Substitutions in a minibinder against an FCD domain-containing protein

The target was an FCD domain-containing protein from Alphaproteobacteria.

Target sequence: MTWRDDLDALQFVAKNHGNCLVHRRAFRALLQKPPLQRDCEAFFQEHREAFEAAASAKIDAKTIADGVNFHLNSRQIRASLEEMGAGSRSQFVE

Starting minibinder sequence: MSDRERVEAVVEHLVEGLRREFPGLSEEEIEAARRIFRRSARAALRFLGSEGLEPLLSPEYTDLEHLARKAREAARRARAAR

All structures and binding outcomes described here were computed, not measured.

The first variant changed binder Tyr61 to Trp, in a loop where the tyrosine lay against target His23, His71 and Asn73. The predicted verdict was that binding worsened. No reliable bound arrangement emerged, so it can only be inferred that the larger indole fitted poorly. The starting design remained the current lead.

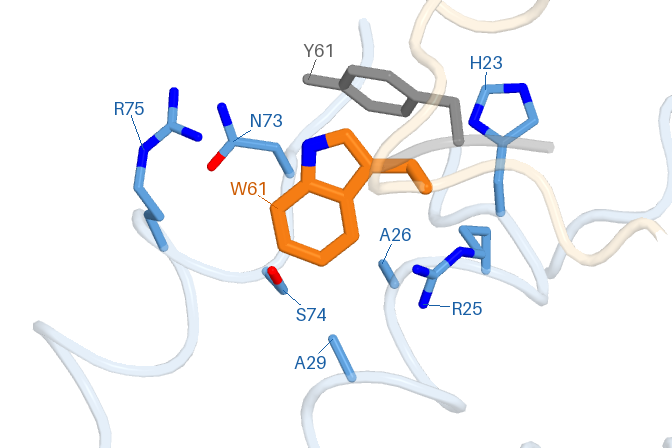
Tyr61 to Trp, overlaid on the earlier pose, with the old side chain gray, the new one orange, and target His23, Arg25, Ala26, Ala29, Asn73, Ser74 and Arg75 blue. The close-ups each come from a single predicted structure, whose polar contacts are dashed; the text counts only contacts that most of the models share.

Binder Asp63 to Ala removed a loop carboxylate that formed a salt bridge with target Arg28. Predicted binding with this substitution held, and it was not adopted. The alanine only grazed target Asp8, and the binder shifted so that its Thr62 met target Arg28 while its Arg39 left target Asp6. The new contact may have offset the lost bridge.

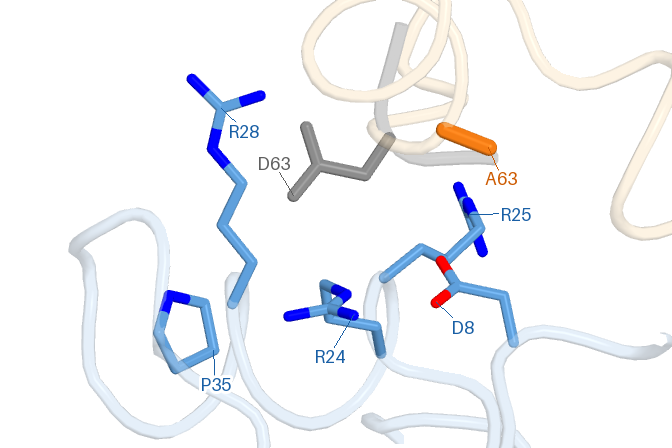
Asp63 to Ala, with target Asp8, Arg24, Arg25, Arg28 and Pro35.

The next variant combined binder Pro55 to Tyr, in helix 3 against target His71, with Asp63 to Leu, at the bridge to target Arg28. Predicted affinity stayed about level with the current lead, and neither substitution was kept. The tyrosine reached target His23 and Arg25 as well as His71, and the leucine met target Asp8, but binder Glu65 also lost its bridge to Arg28. Added packing may have balanced lost charge pairing.

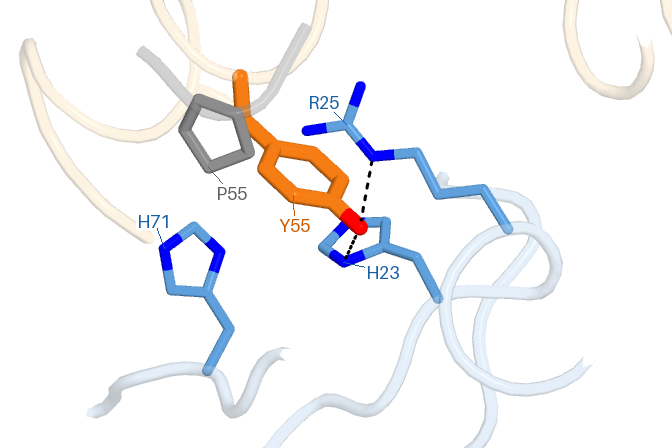
Pro55 to Tyr, with target His23, Arg25 and His71.

Binder Ser40 to Thr altered a helix 2 residue that hydrogen-bonded to the backbone of target Asp6. For predicted binding, the substitution was beneficial, and this variant became the current lead. Threonine made the same bond, so the contacts did not explain the gain, though its added methyl may have steadied the hydroxyl.

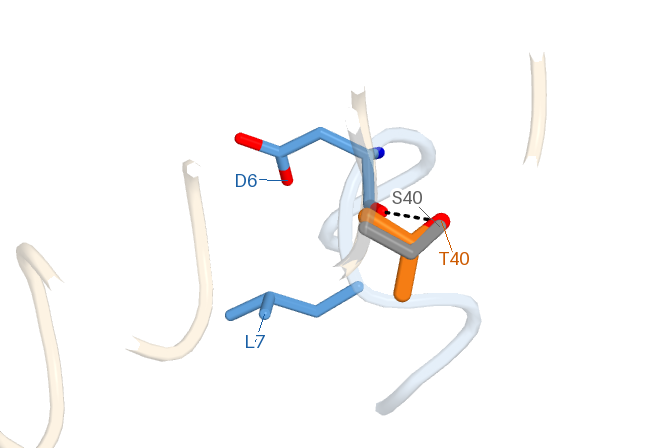
Ser40 to Thr, with target Asp6 and Leu7.

Binder Val11 to Ala shortened a helix 1 side chain that had no consistent contact with the target. The computed verdict was weaker binding, and the substitution was dropped. The variant could not be placed on the target with confidence. Valine may have supplied packing within the binder that alanine could not.

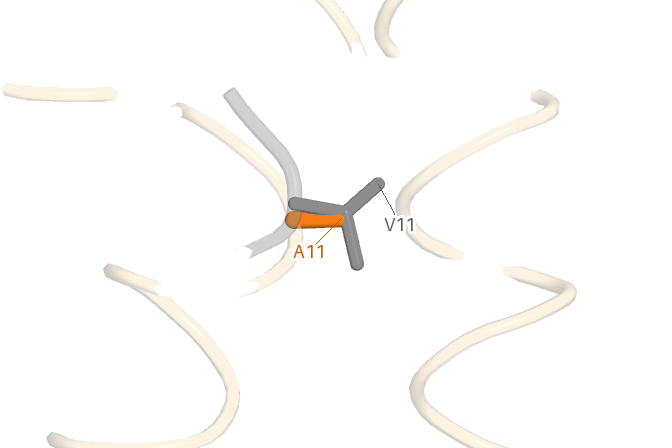
Val11 to Ala, with no target residue near enough to draw.

Binder Phe47 to Met replaced a helix 2 residue that rested against target Arg4, Leu7, Gln11, Asn19, Leu21 and Asn69, with a backbone hydrogen bond to Asn69. Modelled binding with methionine improved, and it joined Thr40 in the current lead. It kept that bond and the packing with target Asn19, Leu21 and Asn69, while binder Tyr61 lost touch with target Asn73. Contact area did not explain the gain; perhaps a flexible chain settled more easily than a rigid ring on this partly polar surface.

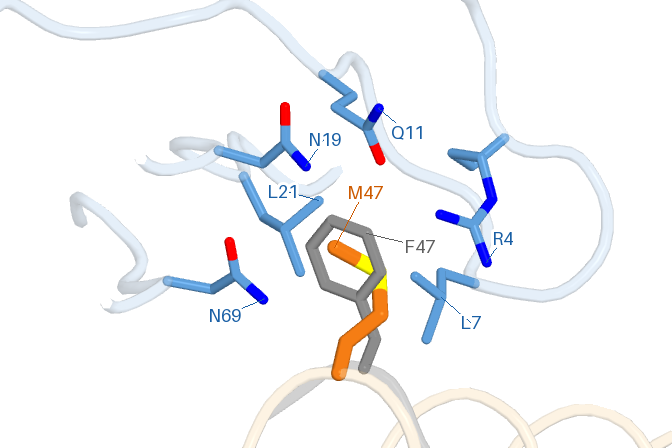
Phe47 to Met, with target Arg4, Leu7, Gln11, Asn19, Leu21 and Asn69.

Binder Ala43 to Gly removed a helix 2 methyl group that sat against target Asp6 and Leu7. Predicted affinity fell below that of the current lead, so alanine stayed. Glycine made only faint contact with Leu7, and probably cost both a close fit and some helix stability.

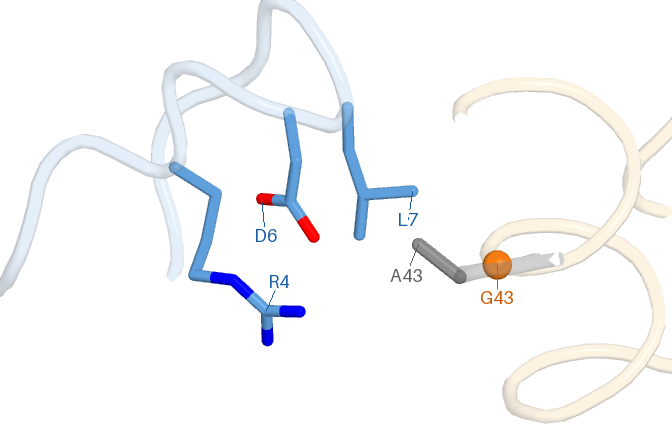
Ala43 to Gly, with target Arg4, Asp6 and Leu7.

Binder Val11 to Ala was tried again, now alongside Met47, with the valine still lacking any lasting target contact. For predicted binding, it was very harmful and was discarded. Alanine also stayed off the target, although binder Tyr61 gained a backbone hydrogen bond to target Arg25. Both results at this position suggested a role in supporting the binder's fold.

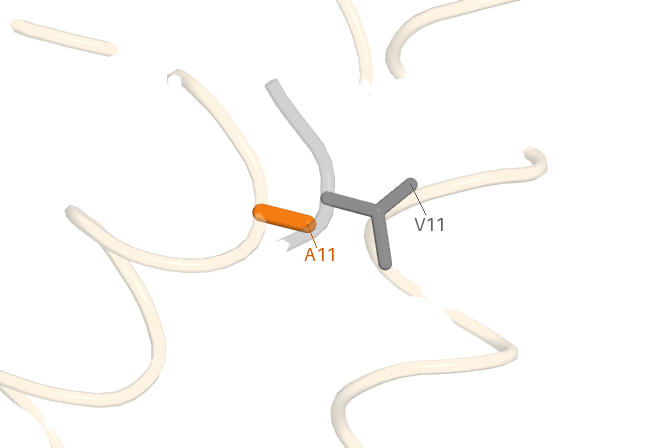
Val11 to Ala, with no target residue within drawing range.

Binder His66 to Tyr enlarged a helix 4 residue that leaned on target Arg24 and hydrogen-bonded to it. The predicted verdict was poorer binding, and histidine was retained. Tyrosine kept both interactions and reached target Asp8. Elsewhere, binder Tyr61 regained target Asn73, and binder Lys70 lost a salt bridge to target Asp5. The larger ring may have suited the space beside Arg24 less well.

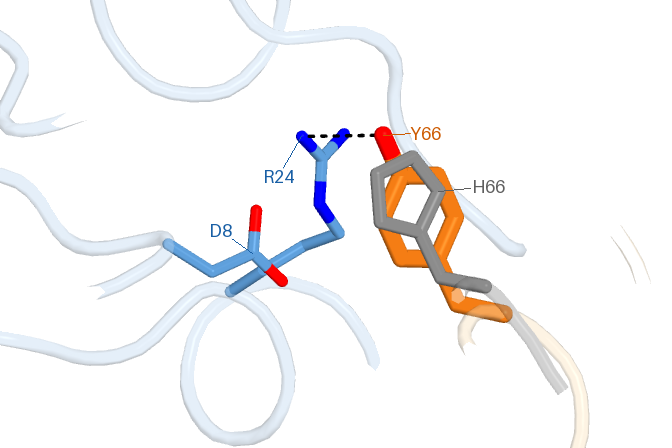
His66 to Tyr, with target Asp8 and Arg24.

Binder Gly17 to Gln added a side chain at a helix 1 position with no regular target contact. Predicted binding with glutamine improved greatly, making this variant the current lead. The glutamine did not engage the target either, but binder Glu60 gained a hydrogen bond to target Asn73, binder Tyr61 packed against that same residue, and binder Asp63 met target Arg25. The bridge from binder Lys70 to target Asp5 disappeared, suggesting it was dispensable. Glutamine favors helices far more than glycine does and may have firmed up the scaffold.

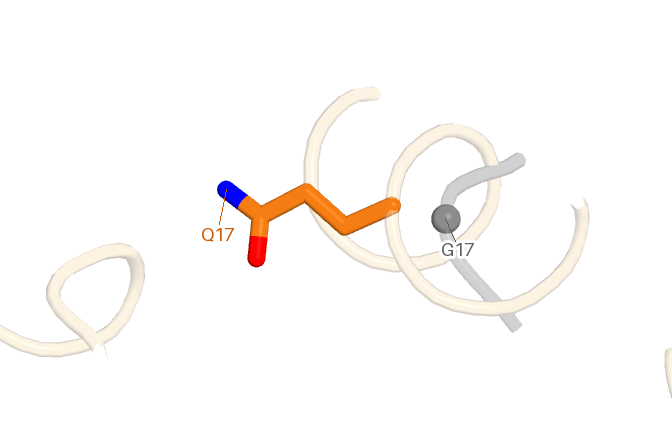
Gly17 to Gln, with no target residue close enough to show.

Binder Ala43 to Gly was repeated with Gln17 in place, again removing the methyl beside target Asp6 and Leu7. Predicted affinity dropped far below that of the current lead, which stood. Glycine scarcely reached either residue, and binder Arg39 lost a salt bridge to target Asp5, consistent with a loosening of this stretch of helix 2.

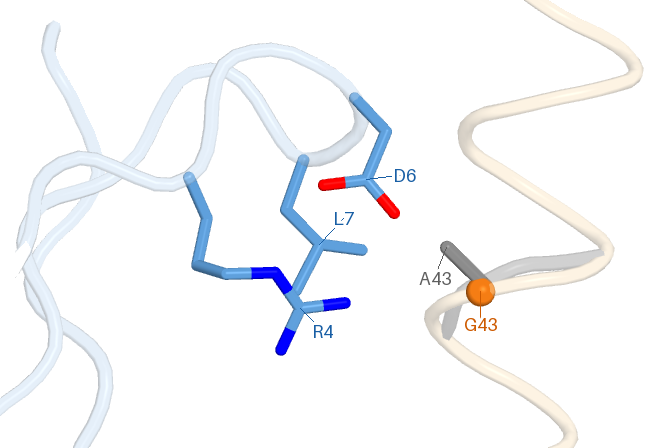
Ala43 to Gly, beside target Arg4, Asp6 and Leu7.

Binder Leu48 to Pro replaced a helix 2 side chain nestled against target Asn69 and Phe70. For modelled binding, the substitution was severely harmful and was rejected. Proline lost that packing and made a backbone hydrogen bond to Asn69, while binder Met47 lost its own. New contacts from binder Glu51 to target Lys58 and His71 did not compensate. Lacking an amide hydrogen, proline probably distorted the helix.

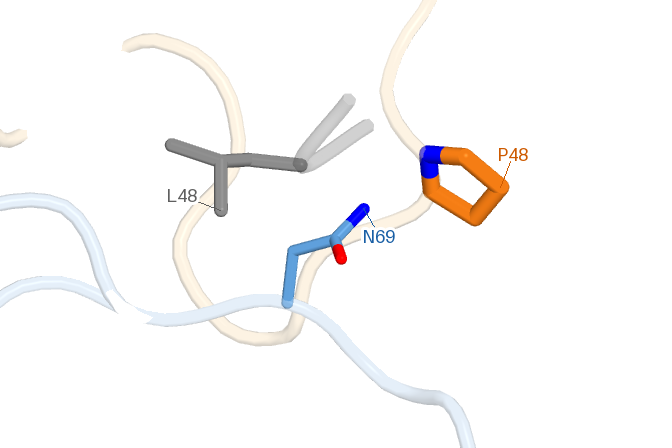
Leu48 to Pro, with the old binder overlaid on the new pose and target Asn69 drawn.

Binder His66 to Leu exchanged the ring that touched and hydrogen-bonded to target Arg24 for a nonpolar branch. The computed verdict was much weaker binding, and histidine stayed. No dependable pose was obtained. A leucine side chain cannot hydrogen-bond, but tyrosine had kept the bond and still fared worse, so histidine's shape probably mattered along with its polarity.

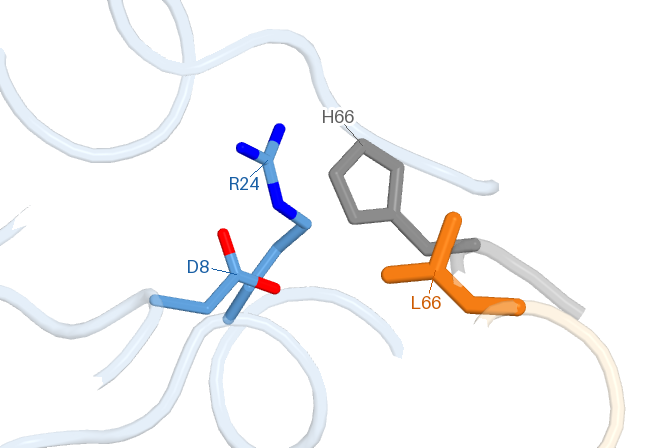
His66 to Leu, with target Asp8 and Arg24.

Binder Ala9 to Arg, at a helix 1 site without persistent target contact, was paired with Pro55 to Val, against target His71. Predicted binding with the pair improved, and both entered the current lead. Arg9 stayed off the target and Val55 still touched His71, while binder Met47 lost its packing with target Asn69 and binder Glu60 its hydrogen bond to target Asn73. The contacts offered no explanation, and neither substitution could be credited alone.

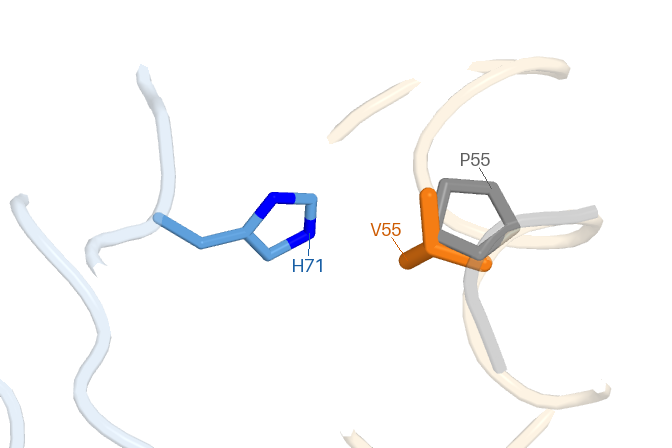
Pro55 to Val, with target His71.

Binder Ala43 to Gly was then made in this background, where alanine still sat on target Asp6 and Leu7. Expected affinity diminished relative to the current lead, and glycine was set aside. It only brushed Leu7, binder Arg39 lost its bridge to target Asp5, and binder Glu65 no longer packed against target Arg28. The recurring loss suggested that the methyl mattered across backgrounds.

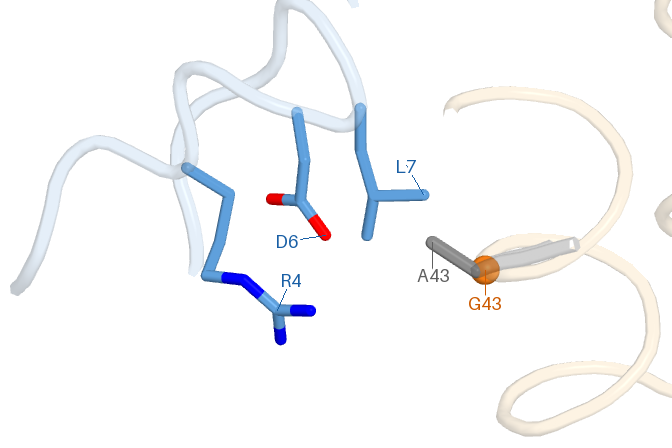
Ala43 to Gly, shown with target Arg4, Asp6 and Leu7.

Another variant combined binder Ala43 to Gly, against target Asp6 and Leu7, with Leu48 to Pro, where leucine now touched target Asn69, Phe70 and His71. For predicted binding, the pair was very harmful and was not kept. Glycine made only glancing contact, and proline again took over from binder Met47 in bonding to Asn69. Binder Ser50 gained contacts with target Ile64 and Asn69, but two helix-weakening residues probably undermined the fit of helix 2.

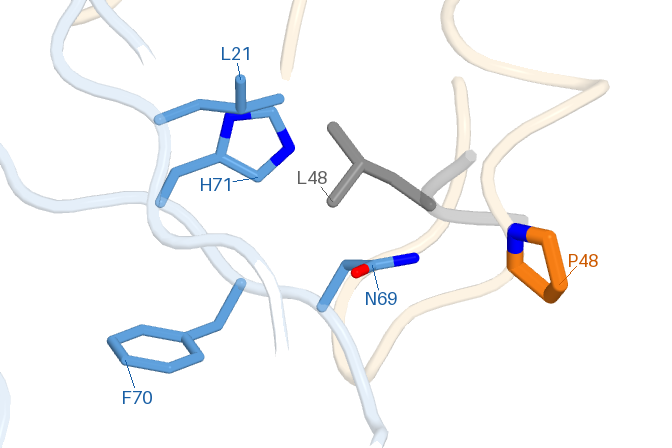
Leu48 to Pro, with target Leu21, Asn69, Phe70 and His71.

Binder Asp63 to Glu came together with His66 to Glu. The aspartate had touched target Arg25 and bridged to Arg28, and the histidine had engaged target Arg24. The predicted verdict was far poorer binding, and neither was adopted. Binder Glu63 formed salt bridges with Arg25 and Arg28, and binder Glu66 with Arg24, but Glu66 also lay near the negative charge of target Asp8. That repulsion, with lost contacts from binder Arg39, Thr40 and Tyr61, may have outweighed the new bridges, although the two substitutions were not tested separately.

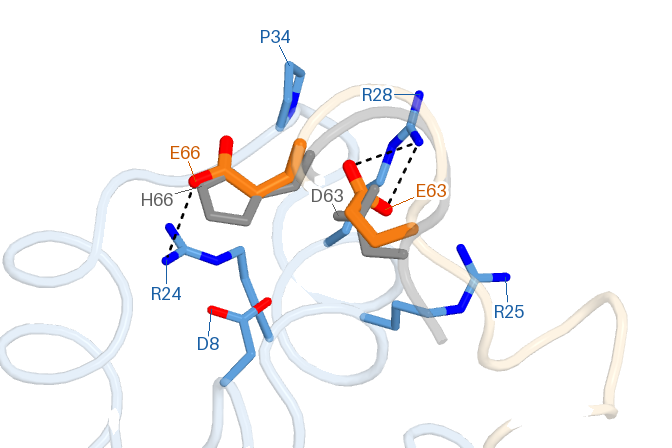
Asp63 to Glu and His66 to Glu, with target Asp8, Arg24, Arg25, Arg28 and Pro34.

Binder Tyr61 to Ser removed the loop ring resting on target His71 and Asn73. Computed binding with serine worsened, so tyrosine remained. Serine instead touched target Arg25 and made a backbone hydrogen bond to it, while binder Pro59 and Asp63 lost their contacts with that arginine and binder Glu60 lost its salt bridge to target Arg75. Taken with the tryptophan result, this suggested that a tyrosine-sized ring helped position the whole loop.

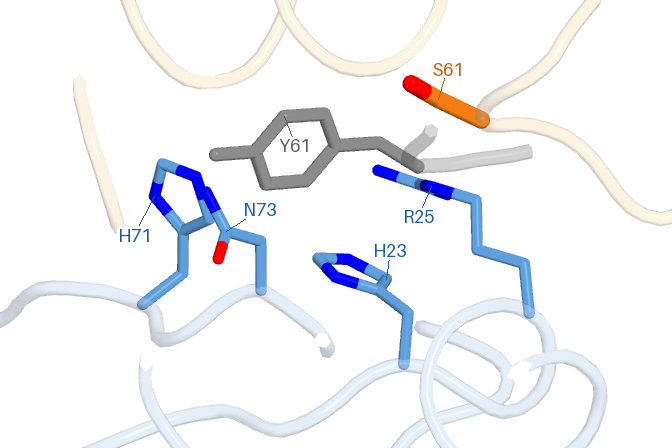
Tyr61 to Ser, with target His23, Arg25, His71 and Asn73.

Binder Leu48 to Pro was retried alone, replacing the side chain that lay across target Asn69, Phe70 and His71. Predicted affinity declined from the current lead, which was retained. The backbone bond to Asn69 again passed from binder Met47 to the proline, while binder Ser50 bonded to the same target residue and binder Glu51 paired with target Lys58. These polar gains apparently could not replace leucine's packing and helical backbone.

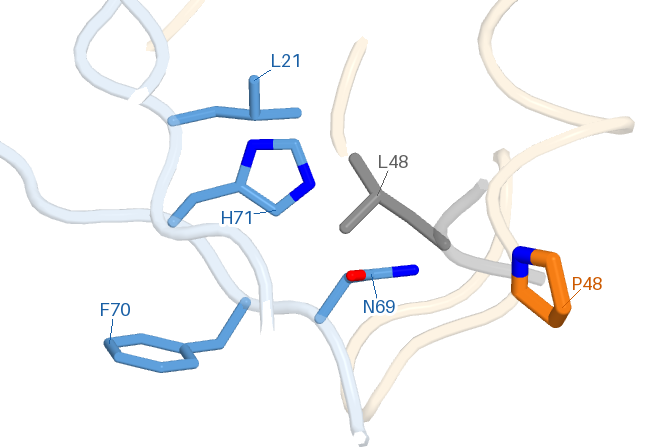
Leu48 to Pro, beside target Leu21, Asn69, Phe70 and His71.

The best design overall carried Ala9 to Arg, Gly17 to Gln, Ser40 to Thr, Phe47 to Met and Pro55 to Val. Its predicted binding was far better than that of the starting design, and its interface was modelled with confidence.

Final sequence: MSDRERVERVVEHLVEQLRREFPGLSEEEIEAARRIFRRTARAALRMLGSEGLEVLLSPEYTDLEHLARKAREAARRARAAR

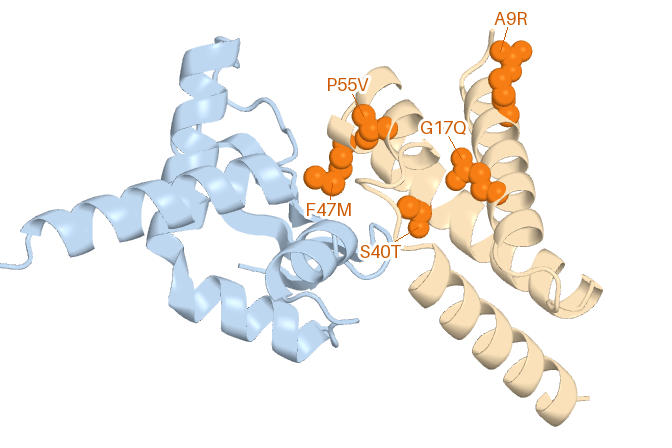
The whole final complex, with the target pale blue, the binder pale orange and the side chains that differ from the start as orange spheres.

The predictions favored an intact binder helix 2, with Arg39 pairing with target Asp5, Thr40 offering a hydroxyl to the backbone of target Asp6, and a small Ala43 fitting against target Asp6 and Leu7. Binder position 48 did better with hydrophobic leucine, against target Asn69, Phe70 and His71. Position 47 did better with methionine than phenylalanine, although only its backbone bond to target Asn69 persisted in the final design.

Further along the binder, they favored Tyr61 against target His71 and Asn73, and His66 against target Arg24. Binder Pro59 made a backbone bond to target Arg25, acidic Glu60 paired with target Arg75, and Asp63 and Glu65 paired with target Arg28, though Asp63 could become alanine at little predicted cost. Binder Val55, on target His71, was favored as part of a pair with Arg9.

Away from the interface, the predictions favored Val11 and Gln17 in the binder, probably for scaffold support. They argued against alanine at 11, glycine at 43, proline at 48, tryptophan or serine at 61, tyrosine or leucine at 66, and glutamates at 63 and 66 together. Extra contacts alone were a poor guide to better predicted binding.